Q: Which surface of the target does this binder cover? The target is a nucleotidyltransferase family protein from Actinomycetes, possibly one domain of it, and the binder is a nanobody. Residues are counted straight along each chain, not by an antibody numbering scheme.
Target sequence: MPTGVVLAAGRGTRMGGPKAELVVDGERLMDRAVRLLAAAGCEPVCVIGRPEFSYPEVLVWWPDDLEAGLRTTLETALTLAVPAVTTTDDDPVAVMLVDQPGLTADGTRSVVAAWRPGRIAIGVIGGQRVHPVVMAARLWREAIAMAGPDEGARRFLATHPELVDEVEVPGDPADLDTPEDVARWSADRAQPPGPTQQV
Starting nanobody: EVQLVESGGGLVQAGGFLRLSCELRGSTLSRYLIAWFRQAPGKEREFVAGMLRATYYAEFVKGRFTISRDNAKSTVYLQMSSLKPEDTAIYFCARVLTWNPDTGQAKHVYWGRGTQVTVSS

Predicted starting complex, target first:
Amino acid sequence: MPTGVVLAAGRGTRMGGPKAELVVDGERLMDRAVRLLAAAGCEPVCVIGRPEFSYPEVLVWWPDDLEAGLRTTLETALTLAVPAVTTTDDDPVAVMLVDQPGLTADGTRSVVAAWRPGRIAIGVIGGQRVHPVVMAARLWREAIAMAGPDEGARRFLATHPELVDEVEVPGDPADLDTPEDVARWSADRAQPPGPTQQV
Amino acid sequence: EVQLVESGGGLVQAGGFLRLSCELRGSTLSRYLIAWFRQAPGKEREFVAGMLRATYYAEFVKGRFTISRDNAKSTVYLQMSSLKPEDTAIYFCARVLTWNPDTGQAKHVYWGRGTQVTVSS
């Protein structure tokens, strides 16, 4: 079974606070990410978060330097959380951020199920790559070794296109980075079908 | 409802040994970080040992204590050997939800009732 990892430690500076605790569509973004990975068959699911976070039945790990960015959060996952729950470096690890509320359980399951040894599985919605990213713990460590401070696997994927299996999935690829993004997301979901003026 | 029940504490002479038990009731053991903490009179609780699949030990107990588990009995054990008077404390089993393994800091912790360990000289 793959290990699931939710990267939830971000400060959310442009959002004015941690994105992981935002409630969108009636659910915390962190809770949604955990639910998607669990429904995809990931066991266990680990959250890399902040010391004030908790989730029932899921261990939250936090990095020593909460200000250091995405690479440090991913490093914490791969040096502390993942070794605590996996048996080999060849075990698959599915990594998800919290900022894509339009991902679906069916899509997440398809990406996880598509993973094969030595390869990388990633979701695609309308030509845009989305989470999760699934690869062996060994490959994740290689990805971190070349990542900049606010990067995850992006450079590694770009340098190893022959390993990447893209999986077309349903959903909305939008990221939430600012309060304006949240407002736009909520407004789009709240509006009824187009007005009757088009008669 | 998840409950933690400690047992196995008692009085022992320095150099002796004890085995503490922590039974998890109301769920399966395999999904939880279960840890032992201890609290001496007038001191804060401190991490002793913890277990998920890997094991974690505080430096002051490394080589003397061993944590293990029996999934069939839903029980985590702390085997303590080479006990010293400074190991005297109430030992708490804990289910930890939020964890920093580098520092041993835990937050959002469900505590057991504790079991007393007293090491006489």

A: Mostly loops. The modelled site takes in target Glu43 and Pro44, the long stretch from Arg50 to Asp64, and a neighbouring patch formed by Leu80 and Ala84 to Thr87. It mixes exposed greasy and aromatic side chains, such as Trp61 and Trp62, with acidic ones and open backbone. Both the poses and the effects on binding are estimates from modelled structures, and no experiment has tested them.

Q: The starting design is the first baseline. Could you advise me whether R31Y plus Y32F, two neighbouring mutations in CDR1, weakens or strengthens the binder's grip on the target?

A: Strengthens it, by prediction, so both mutations are carried forward. The starting design has no reliably modelled placement, so its old contacts can't be read. In the candidate, binder Tyr31 rests against target Glu43 and Pro44, and binder Phe32 against target Glu57. Trading a charged arginine for an aromatic ring plausibly suits Pro44, but the two mutations come together and neither can be credited alone.

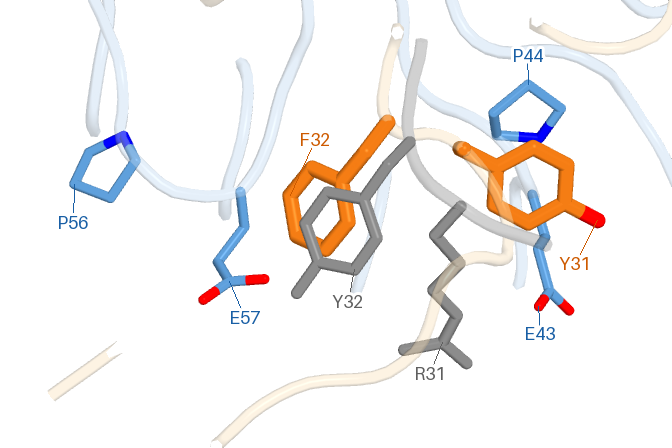
R31Y and Y32F in CDR1, with the old side chains in gray, the new ones in orange and target Glu43, Pro44, Pro56 and Glu57 in blue. These views use one predicted model apiece and draw its polar contacts as dashes; the description keeps to bonds found in a majority of the models.

Q: Would the N100T variant, changed in CDR3, be preferred over the baseline for engaging the target?

A: No, the baseline is predicted to bind far better, and Asn100 stays. In the baseline, binder Asn100 lies against target Trp62 and hydrogen-bonds to target Asp64. With threonine, the model no longer settles on a trustworthy placement. Threonine lacks asparagine's amide group, which probably matters beside an acidic residue.

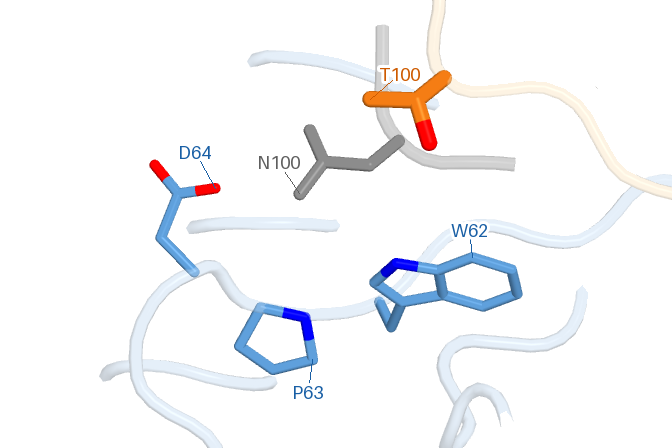
N100T in CDR3, shown with target Trp62, Pro63 and Asp64.

Q: Would Y56F, in CDR2, tighten or loosen the grip on the target?

A: Tighten it, by prediction, and Phe56 joins the baseline. Binder Tyr56 has only slight contact with target Trp61 and Ala84; Phe56 sits more firmly on Ala84. Nearby, binder Ala54 gains contact with Ala84 and a backbone-to-backbone hydrogen bond to it, while binder Thr98 loses its contact with target Trp62. Losing a polar hydroxyl likely suits a small, greasy neighbour like Ala84.

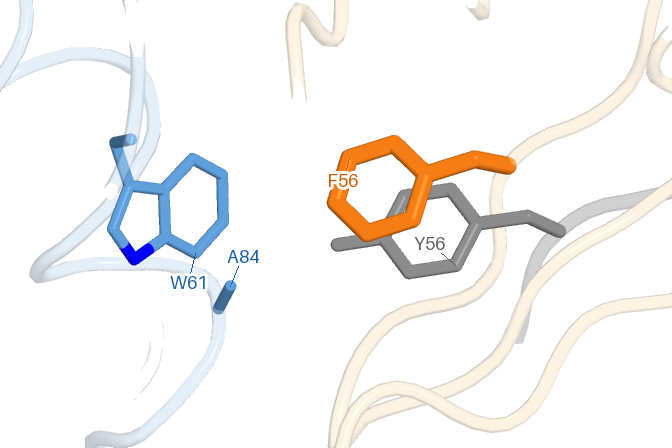
Y56F in CDR2, shown with target Trp61 and Ala84.

Q: Does T103S, in CDR3, weaken or strengthen the binder's grip on the target?

A: It strengthens it, the predictions say, so Ser103 is kept. The contacts don't show why: binder Thr103 only grazes target Asp64, and Ser103 has no lasting contact with the target at all. Serine is smaller and still polar, but that alone doesn't account for the gain.

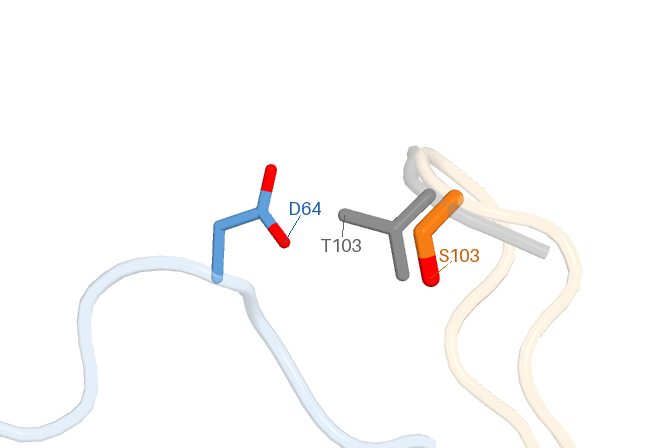
T103S in CDR3, shown with target Asp64.

Q: Would the V109A variant, near the end of CDR3, be preferred over the baseline?

A: Yes, it is predicted to bind better, and Ala109 is carried forward. Neither valine nor alanine here has a lasting contact with the target, so any effect must be indirect. Elsewhere, the side chains of binder Arg95 and Asp102 gain hydrogen bonds to the backbone of target Pro56 and Asp64. Against that, binder Tyr31 loses target Val85, Leu52 loses Leu59 and His108 loses its packing against Glu52. With gains and losses mixed, the cause stays open.

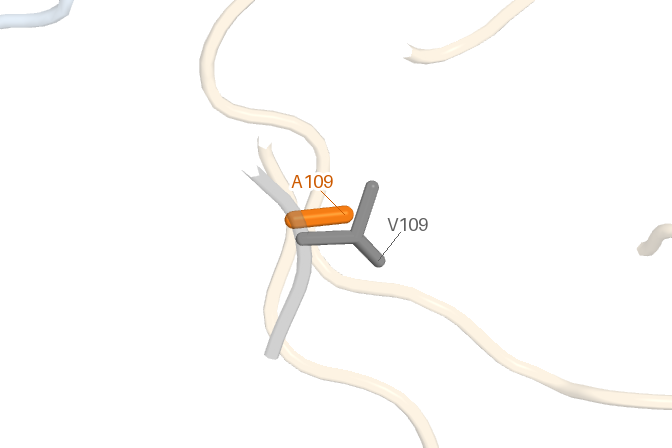
V109A in CDR3, with no target residue close enough to be drawn.

Q: Would W99F, in the middle of CDR3, tighten or loosen the grip?

A: Loosen it greatly, by prediction, so Trp99 stays. Oddly, binder Phe99 keeps the main contacts of Trp99: backbone-to-backbone hydrogen bonds with target Val60 and Trp62, and packing against target Trp61. The candidate does lose side-chain hydrogen bonds from binder Asn100 and Asp102 to the backbone of target Trp62 and Asp64, though binder Arg53 and Thr98 gain contacts. Phenylalanine is aromatic but smaller, and that lost bulk may matter.

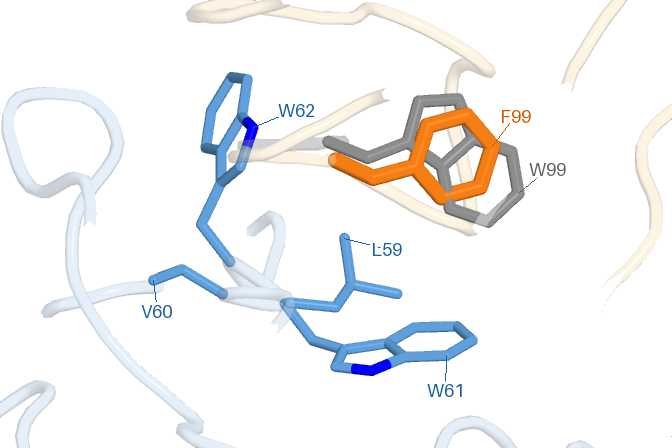
W99F in CDR3, shown with target Leu59, Val60, Trp61 and Trp62.

Q: Does T98L, one position earlier in CDR3, weaken or strengthen the grip?

A: It weakens it severely, according to the predictions, and Thr98 is retained. Binder Thr98 touches target Pro51 and Val60, and its side chain hydrogen-bonds to the backbone of target Phe53. Leucine leaves the model without a dependable placement. It is greasy and cannot make that hydrogen bond, a likely part of the cost.

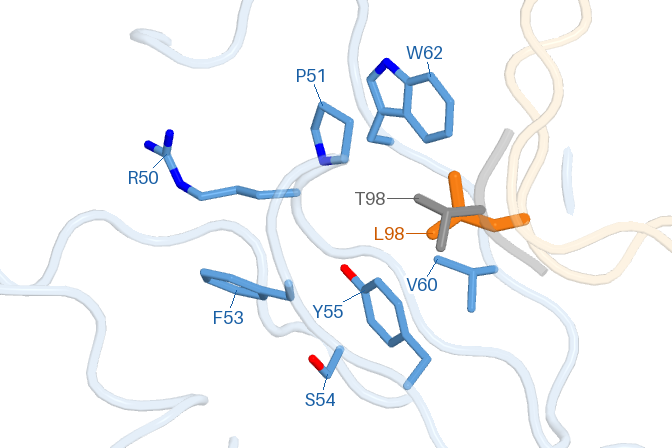
T98L in CDR3, shown with target Arg50, Pro51, Phe53, Ser54, Tyr55, Val60 and Trp62.

Q: Would a candidate combining L33G in CDR1 with W99N in CDR3 be preferred over the baseline?

A: No, the baseline is predicted to bind far better, and neither mutation is kept. Binder Leu33 rests on target Leu59, and binder Trp99 has the Val60, Trp61 and Trp62 contacts already described. With both changed, neither position has a reliable placement. Glycine has no side chain and asparagine is small and polar, so greasy surface is probably lost at both, but this candidate can't divide the blame.

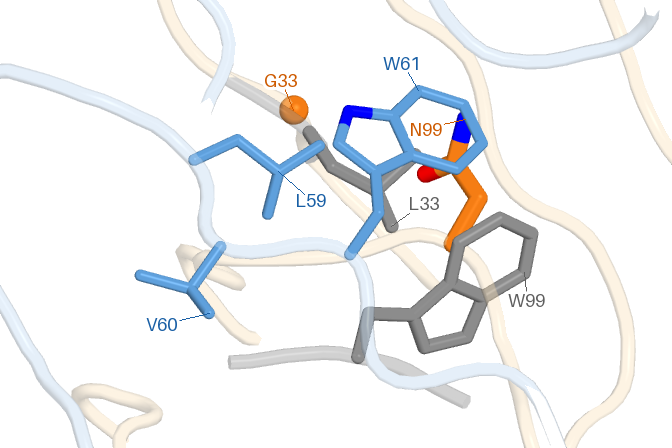
L33G and W99N laid onto the earlier design's pose, shown with target Leu59, Val60 and Trp61.

Q: Would L97W, in CDR3, tighten or loosen the grip?

A: Loosen it, by prediction, so Leu97 stays. Locally the larger side chain reaches more: binder Trp97 keeps the backbone-to-backbone hydrogen bond with target Val60, hydrogen-bonds to Ser54, and touches Ser54, Tyr55 and Pro56, where Leu97 touches only Ser54. But binder His108 loses its side-chain hydrogen bonds to the backbone of target Pro51 and Glu52. Tryptophan's bulk may disturb its surroundings at a cost the new contacts don't repay.

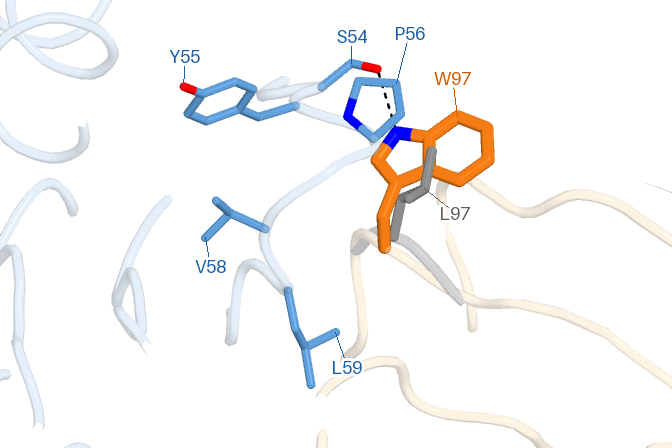
L97W in CDR3, shown with target Ser54, Tyr55, Pro56, Val58 and Leu59.

Q: Does the pair F32G in CDR1 and A54S in CDR2 weaken or strengthen the grip?

A: It weakens it, by prediction, and both mutations are dropped. Binder Gly32 loses the contact Phe32 makes with target Glu57, while binder Ser54 keeps both the packing and the backbone-to-backbone hydrogen bond that Ala54 has with target Ala84. Binder Arg95 also loses its hydrogen bond to the backbone of Pro56, and Leu52 gains contact with Leu59. The missing ring at position 32 is the likelier culprit, but the pair isn't tested separately.

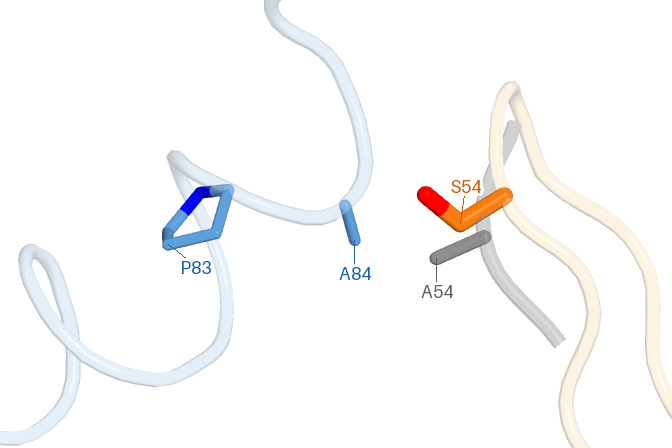
A54S, from the candidate that also carries F32G, shown with target Pro83 and Ala84.

Q: Would the R53E variant, in CDR2, be preferred over the baseline?

A: No, the baseline is predicted to bind far better, and Arg53 stays. Binder Arg53 shares a backbone-to-backbone hydrogen bond with target Ala84 and lies along Val85, Thr86 and Thr87. With glutamate, no trustworthy placement remains. The mutation swaps a long, positive side chain for a shorter, negative one, which seems a poor fit here.

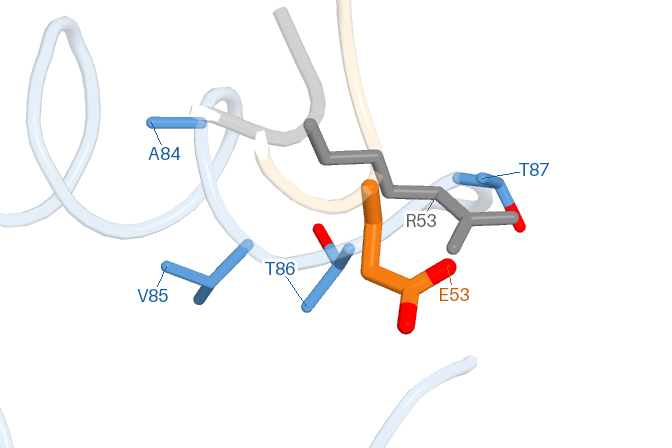
R53E in CDR2, shown with target Ala84, Val85, Thr86 and Thr87.

Q: Would L52Y, also in CDR2, tighten or loosen the grip?

A: Loosen it greatly, by prediction, so Leu52 is kept. The contacts point the other way: binder Leu52 touches target Trp61, whereas Tyr52 touches Leu59, Trp61 and Val85. Binder Tyr31 even gains a hydrogen bond to target Glu43, and Arg53 gains contact with Pro44. Nothing in the contacts explains the loss; tyrosine's extra size and polarity are only possible reasons.

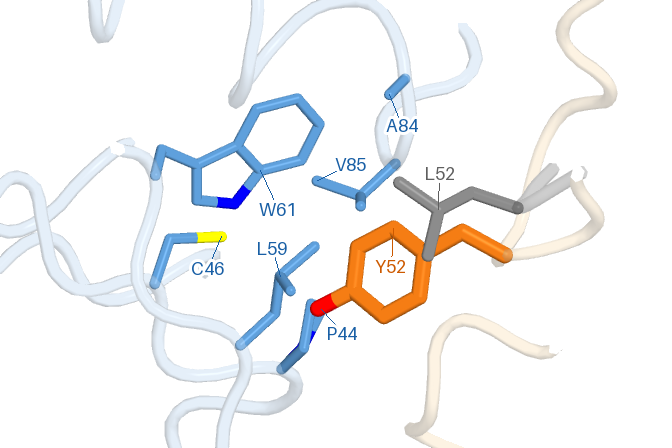
L52Y in CDR2, shown with target Pro44, Cys46, Leu59, Trp61, Ala84 and Val85.

Q: Does W99M, back in the middle of CDR3, weaken or strengthen the grip?

A: It weakens it severely, by prediction, and Trp99 remains. Binder Met99 keeps the backbone-to-backbone hydrogen bonds with target Val60 and Trp62 but loses the packing against Trp61. Binder Leu52 also loses Trp61, Arg53 its backbone-to-backbone bond with Ala84, and Asp102 its bond to the backbone of Asp64. A few new contacts, such as binder Val96 with Leu59, don't appear to compensate. Methionine is greasy but neither aromatic nor as large.

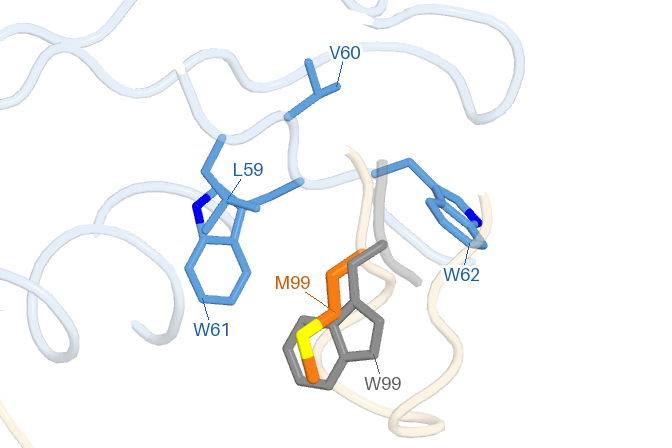
W99M in CDR3, shown with target Leu59, Val60, Trp61 and Trp62.

Q: Would the R95L variant, at the start of CDR3, be preferred over the baseline?

A: No, the baseline is predicted to bind far better, and Arg95 stays. The side chain of binder Arg95 hydrogen-bonds to the backbone of target Pro56, while Leu95 has no lasting contact with the target. Leucine is uncharged and can't form that bond, which probably explains at least part of the loss.

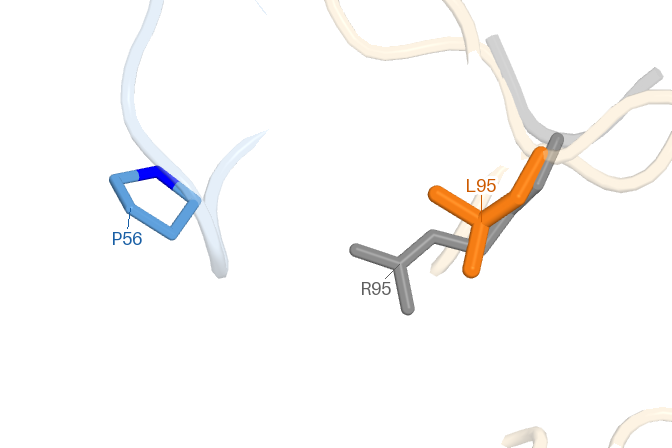
R95L in CDR3, shown with target Pro56.

Q: Would W99V tighten or loosen the grip?

A: Loosen it greatly, by prediction, and Trp99 is retained. Valine leaves this position without a dependable placement, so the hydrogen bonds to target Val60 and Trp62 and the packing on Trp61 can no longer be relied on. Valine is greasy but much smaller than tryptophan and has no ring, which likely leaves Trp61 poorly covered.

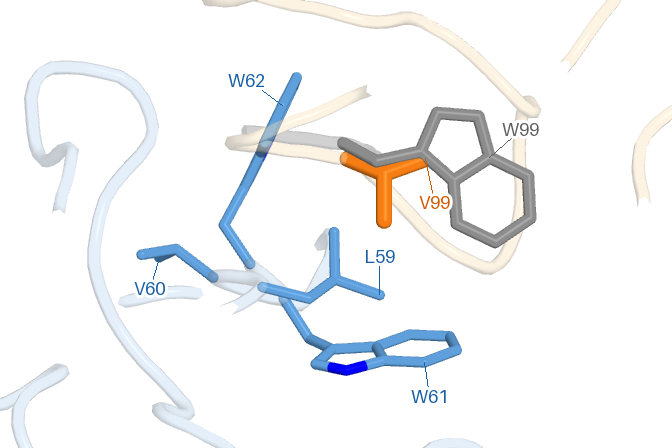
W99V in CDR3, shown with target Leu59, Val60, Trp61 and Trp62.

Q: Which design stands as the overall best?

A: The baseline carrying R31Y, Y32F, Y56F, T103S and V109A. It is predicted to bind far better than the starting design, and its modelled interface is confident.
Final nanobody: EVQLVESGGGLVQAGGFLRLSCELRGSTLSYFLIAWFRQAPGKEREFVAGMLRATFYAEFVKGRFTISRDNAKSTVYLQMSSLKPEDTAIYFCARVLTWNPDSGQAKHAYWGRGTQVTVSS

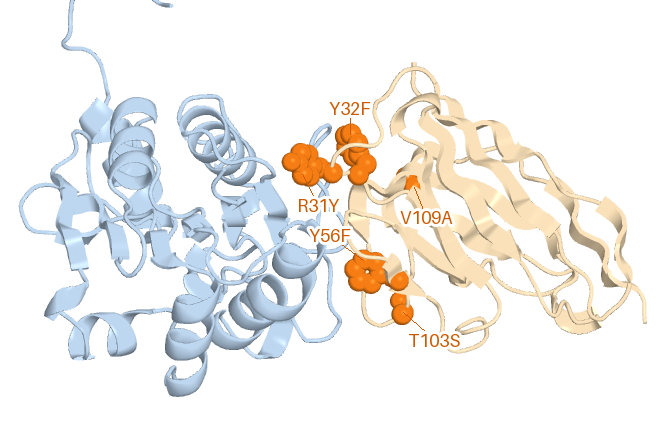
The whole final complex, with the target in pale blue, the binder in pale orange and the side chains that differ from the start as orange spheres.

Q: What does this target want from a binder?

A: The predictions favor a CDR3 that lies along target residues 51 to 64. Binder position 99 wants tryptophan: phenylalanine, methionine and valine all fare far worse, as does asparagine when paired with L33G. Keeping the backbone hydrogen bonds there is not enough. Around it, the predictions favor side chains that can hydrogen-bond: arginine at 95, threonine at 98 and asparagine at 100. Leucine suits 97 better than bulky tryptophan.

In CDR2, they favor leucine at 52, a positive arginine at 53 and greasy phenylalanine at 56, beside target Ala84. In CDR1, the aromatic pair Tyr31 and Phe32 is favored as a pair, and leucine at 33 looks useful, though it is only tested alongside a change at 99. The gains from Ser103 and Ala109 are worth keeping, but have no clear contact-based reason.

What to avoid is a negative charge at 53, a greasy replacement at 95 or 98, and shrinking Trp99. Nor should added contacts be taken as proof of a better grip: L97W and L52Y both gain some locally, yet are predicted to bind worse.